The target is a tissue inhibitor of metalloproteinase from Flavobacteriaceae.

Target sequence: MKNAILILTLFFSIGSYACDCDGILTIEKAFKHSEKVFTGKIISIDPYNSKVYENGDETIEEYSNVKVKIEITNSFKGNSKKIIEIITGIGGGDCGYDFILGEEYLIFAYDNGIYTEKNDGIMETTICDGNGKMSDRKEWMNYLKKLK

Starting minibinder sequence: SVLNLEIVEMKLKKFAKQYEEIDRFLEEKGAKSPEAAAEGEKALAKVNAFFEEFLDLLAELIERDLAQ

The two are predicted to dock like this:
């Protein structure tokens, strides 16, 4: 009885500022967990998922996420058009991945419900999903090419 | 340009909010409980690490724009 109350209290600690990834990520795990696996060039990064509230006479719009538009160069898993949009965090502990406009990345995405509603069909990605610049993913690209 | 000032402003506002919230937690609960103080310091260390990563990214973006 007392242990159950203590455990419940610990759930409400100050932990929302952290992004902790589970274990060591392998290409096999990243591929298996993802709905879409592809390479692509970042063509836009825009604010997403706003909240609107009032502060005196002022209407304030606050964004919590970013929408990333990517021109796909190669697809390894999932059906993809030439351009895909995915959601990620803005950083600072929300696990958002910091894409650079115009850079090419290996990207792992799935509908995990961290940033949007789960099962809404919107693809998401985080710093825990295996994304990387093409220069940092040569061994993983070798693996993916062998699967084709 | 690789530098998007709207995204930079969003990130800075979020960091400022996180630091304010941690400061408030440390003042209100950390002063009364060693366990709460430890949790607050852990959160601060994590936010600091992400802020340093952000500053590194910002420096890289500025360098790329200046090289143009």
């Amino acid at each position: 009885m007392k242990n159950a109350i203590l455990i419940l209290t610990l759930f409400f600690s100050i932990g929302s500022y952290a992004c902790d990834c589970d274990g060591i990520l392998t290409i096999e795990k990243a591929f298996k967990h993802s709905e879409k696996v592809f390479t692509g060039k970042i063509i836009s990064i825009d604010p997403y998922n706003s909240k609107v509230y009032e502060n005196g006479d002022e209407t304030i719009e606050e964004y919590s996420n970013v929408k990333v538009k990517i021109e796909i160069t190669n697809s390894f898993k999932g059906n993809s058009k030439k351009i895909i949009e995915i959601i990620t965090g803005i950083g600072g502990g929300d696990c958002g991945y910091d894409f650079i406009l115009g850079e090419e990345y290996l990207i792992f995405a799935y509908d995990n419900g961290i940033y949007t509603e789960k099962n809404d069909g919107i693809m998401e990605t985080t710093i825990c999903d295996g994304n990387g610049k093409m220069s940092d993913r040569k061994e993983w690209m070798n693996y993916l090419k062998k699967l084709k | 340009s690789v530098l998007n000032l709207e995204i930079v402003e969003m990130k800075l506002k979020k960091f400022a909010k996180q630091y304010e919230e941690i400061d408030r937690f440390l003042e209100e609960k950390g002063a009364k409980s060693p366990e709460a103080a430890a949790e607050g310091e852990k959160a601060l260390a994590k936010v600091n690490a992400f802020f340093e990563e952000f500053l590194d990214l910002l420096a890289e973006l500025i360098e790329r724009d200046l090289a143009q």

All structures and changes in binding described here come from computation, not from experiment.

## Candidate 1: Lys11 and Glu60

Lys11Tyr with Glu60Asp ranked far lower in the prediction than the template, the best design so far, which stayed in place. In the binder's first helix, Lys11 had hydrogen-bonded to the backbone of target Ile90 and paired with target Asp98. In the second, Glu60 had formed a salt bridge with target Lys133. The candidate could not be placed reliably, but tyrosine lacks the charge and aspartate has less reach, so both pairings may have suffered.

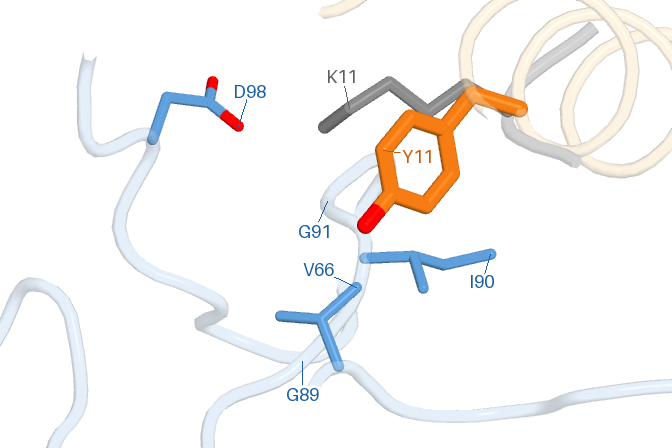
Lys11Tyr laid onto the template's pose near target Ile90 and Asp98, with the old side chain gray, the new one orange and target residues blue. Each close-up shows one of several predicted models, with close polar atoms joined by dashes; some don't hold up in repeat predictions, and the text doesn't count them.

## Candidate 2: Glu6 and Glu39

Glu6Gln and Glu39Arg left the modelled interaction about level, and neither was kept. Gln6 rested against target Pro47 as glutamate had, suggesting that this contact needed no charge. Arg39 only grazed the target. Elsewhere, binder Phe15 and Gln18 lost their contacts with target Gly92.

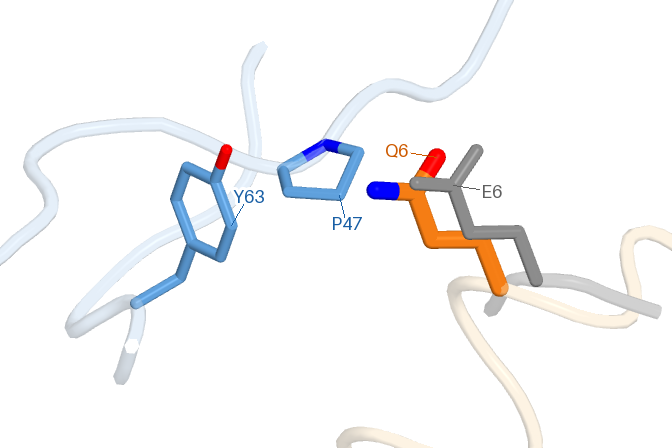
Glu6Gln beside target Pro47 and Tyr63.

## Candidate 3: Arg64

Arg64Lys made no real difference to the ranking and was set aside. Near the end of the second helix, lysine preserved both the contact with target Ile100 and the salt bridge to target Glu103, so either long, positive side chain seemed to serve.

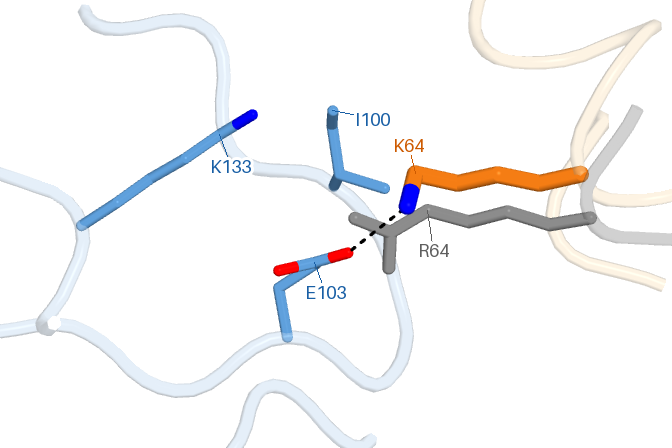
Arg64Lys with target Ile100, Glu103 and Lys133.

## Candidate 4: Ile7 and Glu21

With Ile7Val and Glu21Asp, the modelled interaction got weaker. In the template, Ile7 lay against target Ile45 and Pro47, and Glu21 hydrogen-bonded to target Tyr17. Each replacement removed a carbon and might have fallen short of its partners, though the new pose was too uncertain to tell.

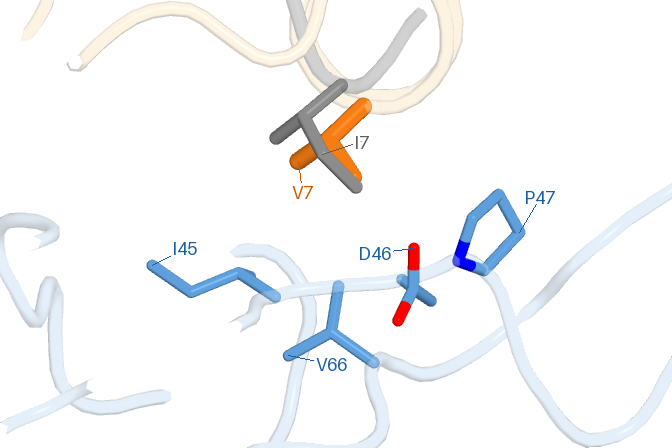
Ile7Val near target Ile45, Asp46 and Pro47.

## Candidate 5: Glu39 and Glu60

Glu39Tyr plus Glu60Ala came out behind in the prediction, with no dependable pose. Binder Glu39 had only brushed target Ile14, whereas Glu60 had engaged target Ile100 and Lys133. Alanine cannot form a salt bridge, a plausible cost, but the bulky tyrosine could also have contributed.

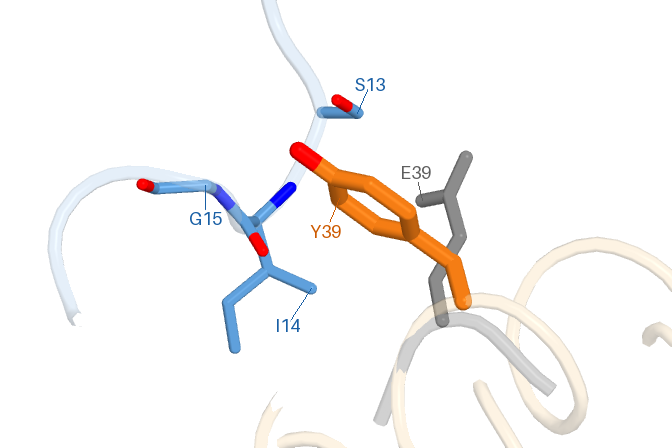
Glu39Tyr overlaid on the template's pose near target Ser13, Ile14 and Gly15.

## Candidate 6: Asn4 and Glu6

The modelled interface deteriorated sharply with Asn4Ile and Glu6Met. From the binder's opening loop, Asn4 had hydrogen-bonded to the backbone of target Ile45, which an isoleucine side chain cannot do. Glu6 had leaned on target Pro47. The new arrangement was unresolved, and the blame could not be divided.

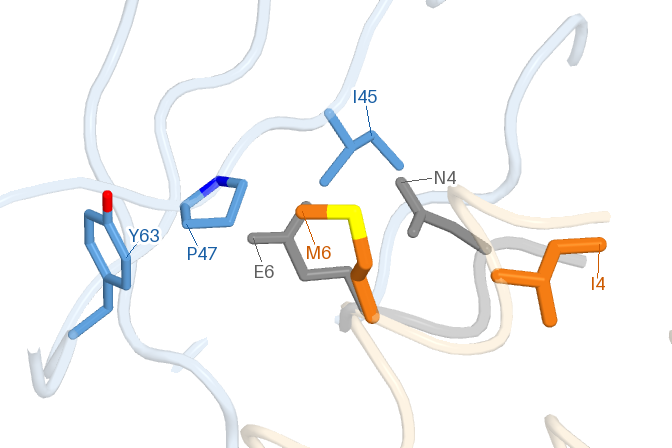
Asn4Ile and Glu6Met laid onto the template's pose near target Ile45, Pro47 and Tyr63.

## Candidate 7: Glu6 and Ala43

Glu6Lys together with Ala43Phe ranked far lower, and its position on the target was unclear. Lysine reversed the charge beside target Pro47. Ala43, on the second helix, had sat just within reach of target Ile14 and Tyr17, where there may have been too little room for a phenyl ring.

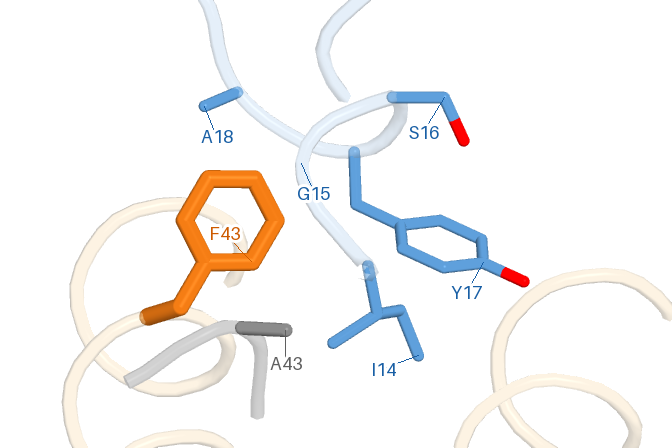
Ala43Phe overlaid on the template's pose beside target Ile14, Tyr17 and Ala18.

## Candidate 8: Lys14

Lys14Arg drew level in the prediction and was not adopted. Arginine retained the contact with target Ile90 and the salt bridge to target Asp94. It also hydrogen-bonded to the backbone of target Ser64, a reminder that an extra bond need not improve a design.

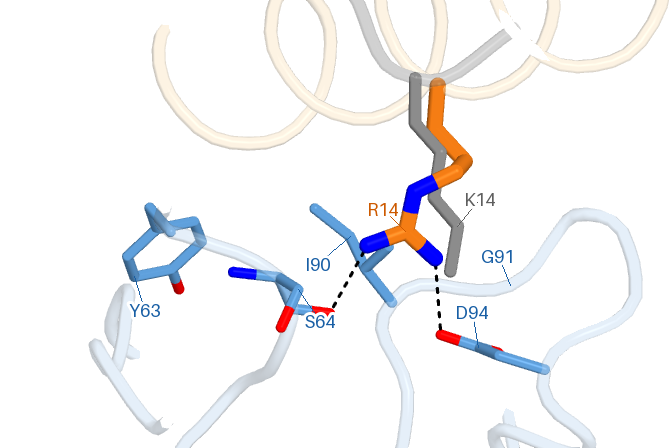
Arg14 replacing lysine near target Ser64, Ile90 and Asp94.

## Candidate 9: Glu6 and Phe50

Glu6Phe and Phe50Leu weakened the modelled interaction. Binder Phe50 had covered target Gly92 and Gly93, and glycines leave backbone exposed that a flat ring can lie against. Leucine may have fitted less well, but without a trustworthy pose, the new ring at position 6 was also a suspect.

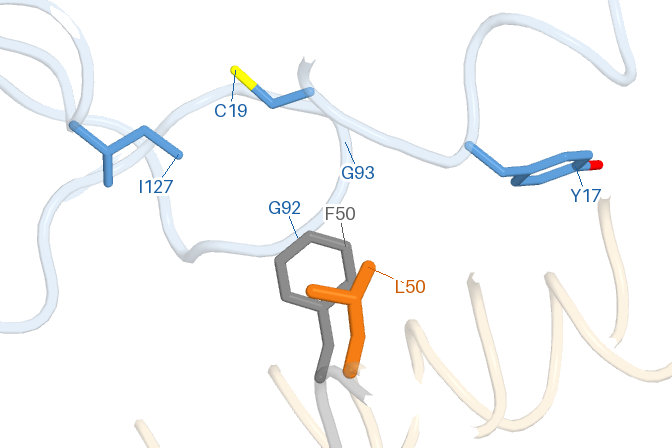
Phe50Leu near target Tyr17, Gly92 and Gly93.

## Candidate 10: Glu39 and Leu57

The candidate carrying Glu39Gln and Leu57Val ranked lower. Position 39 had offered little contact, while Leu57 had nestled against target Asp98 and Ile100. Valine is shorter and less suited to helices, making it the likelier cause, although no clear pose emerged to support this.

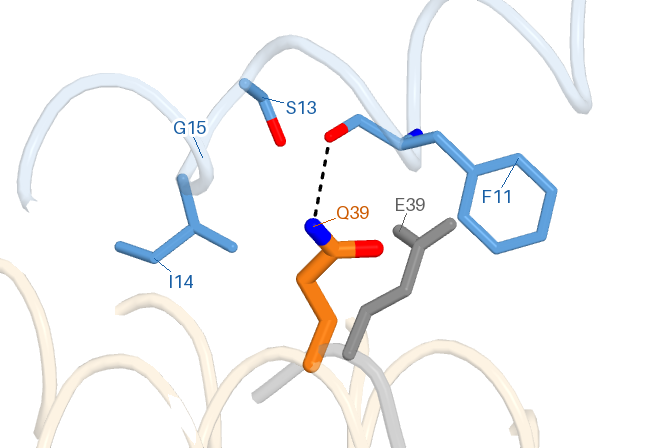
Glu39Gln near target Phe11, Ser13 and Ile14.

## Candidate 11: Val2 and Phe25

Val2Met with Phe25Trp left the ranking essentially unchanged, and the template stood. Met2, like valine, merely skimmed target Leu101. The larger ring of Trp25 spread from target Ile14 onto Phe12 and Ser13, yet the pair brought no predicted gain.

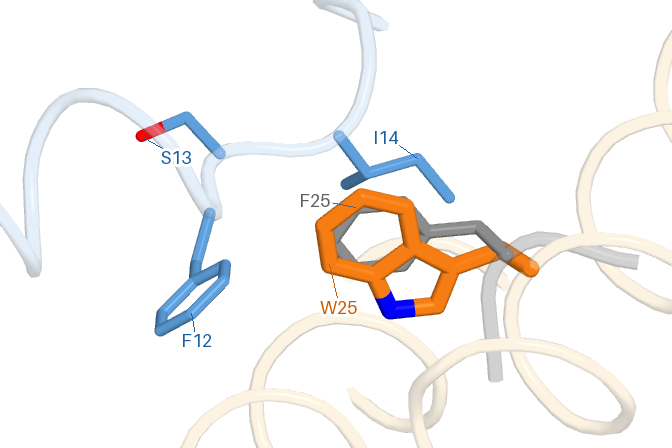
Phe25Trp against target Phe12, Ser13 and Ile14.

## Candidate 12: Glu21 and Ala43

Glu21Trp and Ala43Leu fell behind in the prediction. Both binder positions bordered target Tyr17, to which Glu21 had been hydrogen-bonded. Losing the carboxylate or crowding the tyrosine could explain the result, though the candidate's placement remained doubtful.

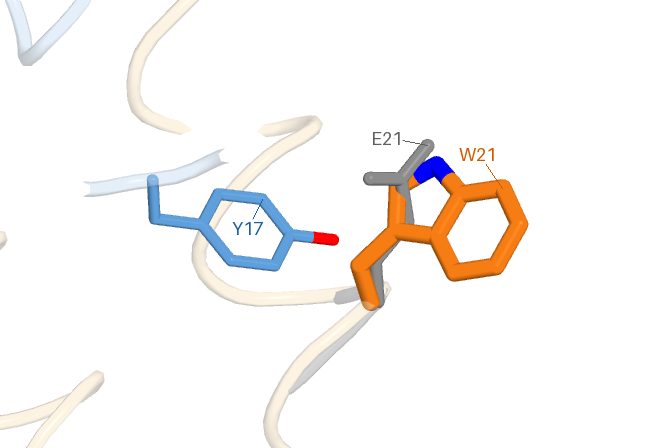
Glu21Trp laid onto the template's pose beside target Tyr17.

## Candidate 13: Ser1

Ser1Asp alone made the modelled interaction weaker and left the pose uncertain. The binder's first residue had scarcely reached target Leu101, so the contacts did not explain why a negative charge there was costly.

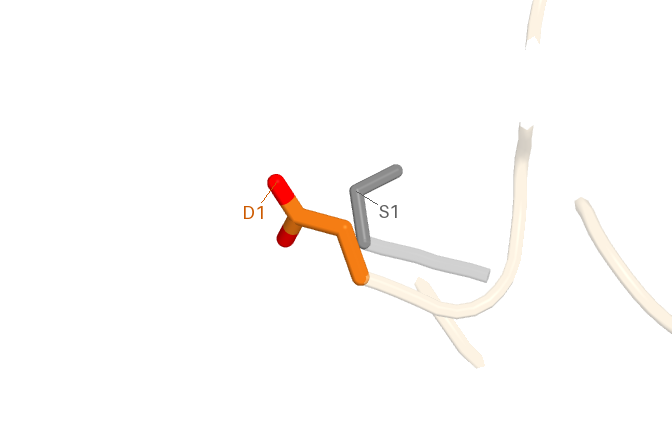
Ser1Asp, with no target residue close enough to be drawn.

## Candidate 14: Lys11 and Lys17

Lys11Gln combined with Lys17Arg came out far behind in the prediction, without a credible pose. Glutamine can hydrogen-bond but cannot replace the salt bridge from Lys11 to target Asp98. Binder Lys17 had made only glancing contact with target Glu62, and arginine preserved its charge.

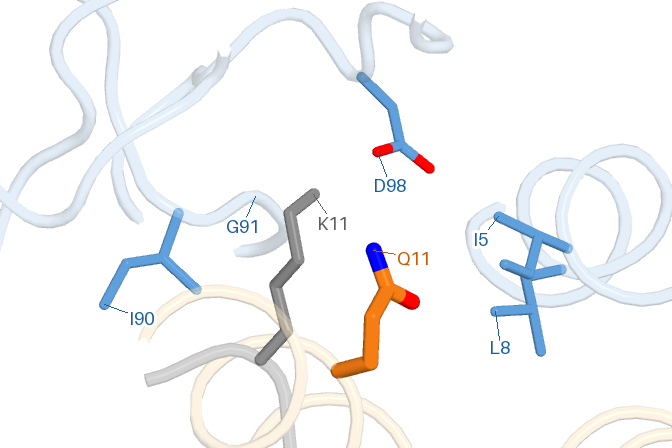
Lys11Gln near target Ile90, Gly91 and Asp98.

## Candidate 15: Lys17

With Lys17Arg alone, the modelled interface improved, and this candidate became the template. Arginine's longer reach and broad charged tip apparently suited the site: it formed a salt bridge with target Glu62 and lay against target Tyr53. Binder Glu20 and Arg24 also gained hydrogen bonds to target Asn55. This pointed to Lys11Gln as the source of the previous candidate's drop.

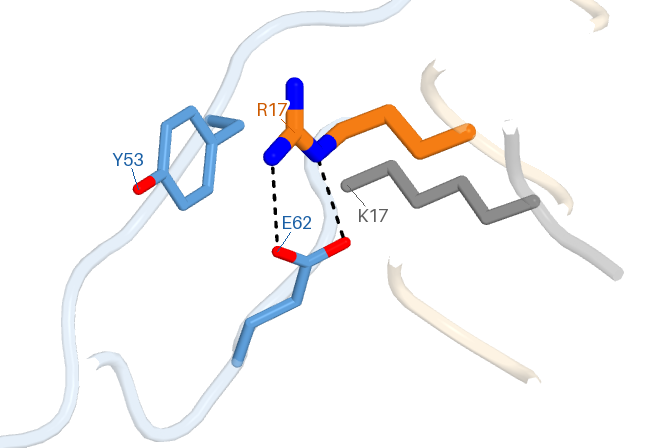
Lys17Arg with target Tyr53 and Glu62.

## Candidate 16: Glu6 and Leu57

Glu6Lys and Leu57Tyr strengthened the modelled interaction, and both entered the template. Lys6 kept the contact with target Pro47. Tyr57 stayed against target Asp98 and traded leucine's contact with target Ile100 for a hydrogen bond to the backbone of Phe99. That bond may have helped, though neither replacement was tried alone.

Elsewhere, binder Lys14 reached target Gly91 and binder Phe50 met target Tyr17, while the recent contacts with target Tyr53 and Asn55 disappeared. Since lysine was tolerated at position 6 here, Ala43Phe looked the likelier problem in candidate 7.

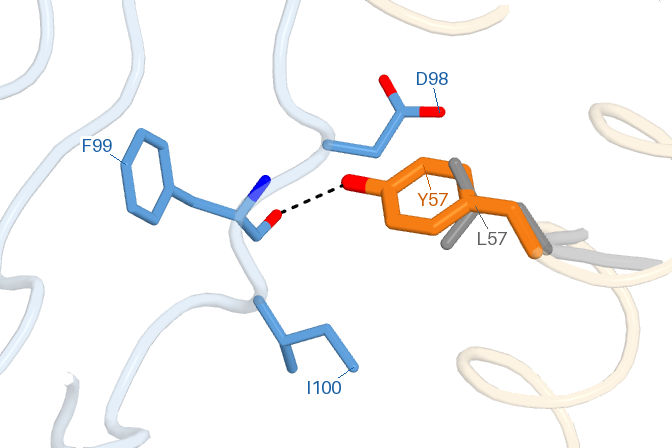
Leu57Tyr beside target Asp98, Phe99 and Ile100.

## Candidate 17: Val2 and Arg64

Val2Ala with Arg64Lys ranked higher, and both were carried forward. In this template, Val2 had pressed against target Ile100 and Leu101, and alanine largely withdrew from them. Lys64 kept the salt bridge to target Glu103 without arginine's close approach to the positive target Lys133, while binder Tyr57 gained contact with target Ile100. Less repulsion or crowding might explain the gain, but Arg64Lys had been neutral on the starting design, so neither replacement could take sole credit.

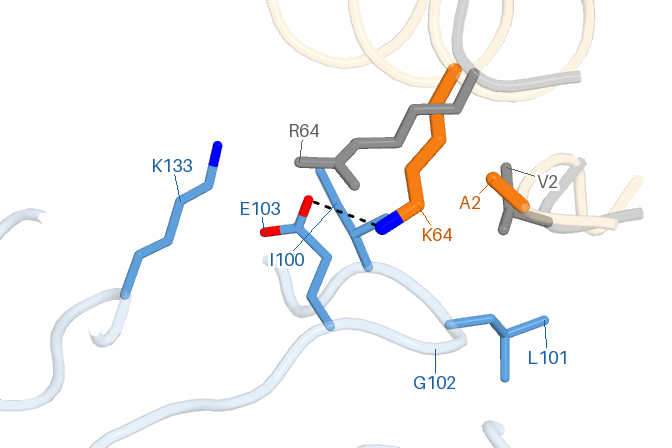
Arg64Lys and Val2Ala around target Ile100, Leu101, Glu103 and Lys133.

## Candidate 18: Ala16 and Lys42

Ala16Ser and Lys42Ala had no appreciable effect on the modelled interaction and were not kept. Neither binder position touched the target consistently before or after, which probably accounted for the tie.

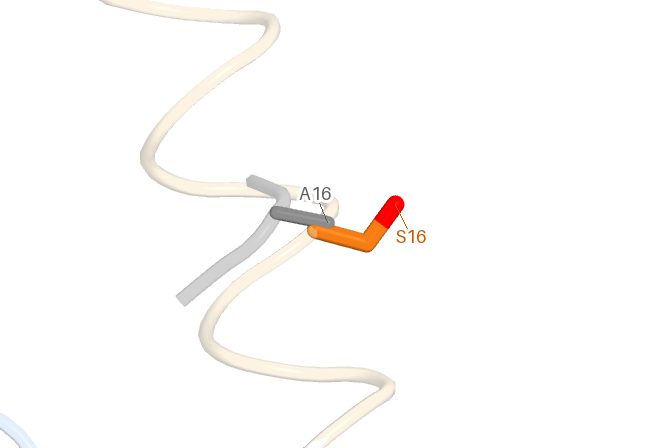
Ala16Ser, with no target residue near enough to show.

## Candidate 19: Asn4 and Gln18

Under Asn4Leu and Gln18Ala, the modelled interface deteriorated severely, and the template was retained. Asn4 had hydrogen-bonded to the backbone of target Ile45. Gln18 had done likewise with target Gly92 while resting on target Tyr17. Neither new side chain could supply such a bond, a likely explanation that the unreliable pose could not confirm.

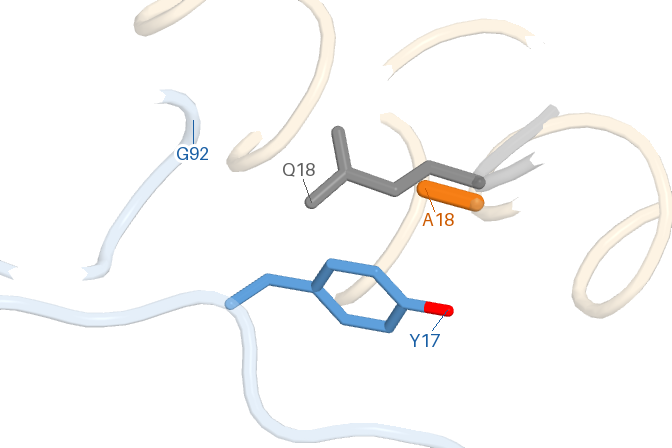
Gln18Ala overlaid on the template's pose near target Tyr17 and Gly92.

## What this target wants

The best design was candidate 17, carrying Val2Ala, Glu6Lys, Lys17Arg, Leu57Tyr and Arg64Lys. It ranked far higher than the start, with a confidently predicted interface.

Final sequence: SALNLKIVEMKLKKFARQYEEIDRFLEEKGAKSPEAAAEGEKALAKVNAFFEEFLDYLAELIEKDLAQ

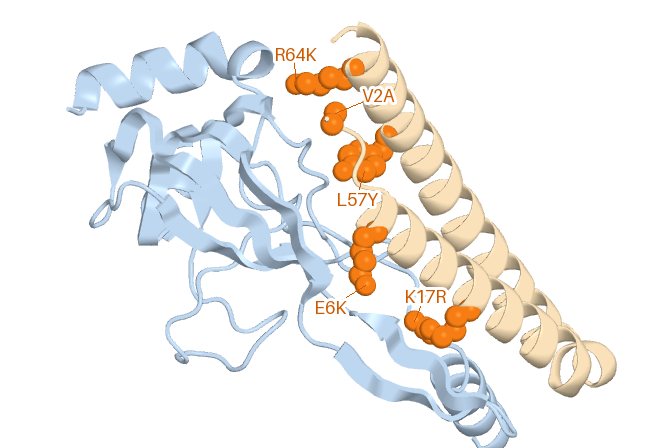
The final complex, with the target pale blue, the binder pale orange and side chains that differ from the start as orange spheres.

The predictions favored long, positive side chains at binder positions 11, 14, 17 and 64, facing target Asp98, Asp94, Glu62 and Glu103 respectively. Arginine was preferred at 17, and lysine was the safe choice at 11. They also favored keeping binder Glu60 opposite target Lys133, and the polar Asn4, Gln18 and Glu21 for hydrogen bonds to target Ile45, Gly92 and Tyr17.

Nonpolar surface completed the modelled interface: binder Ile7 and Met10 around target Pro47, Phe15 and Phe50 over the glycine loop, and Tyr57 and Leu61 against target Ile100. Tyr57 added a backbone hydrogen bond as well.

The predictions argued against removing the charge at binder position 11, making position 4 hydrophobic, enlarging Ala43, shortening residues 7, 21, 57 or 60, and placing aspartate at position 1. Most of these warnings came from paired replacements with uncertain poses, so they remain inferences.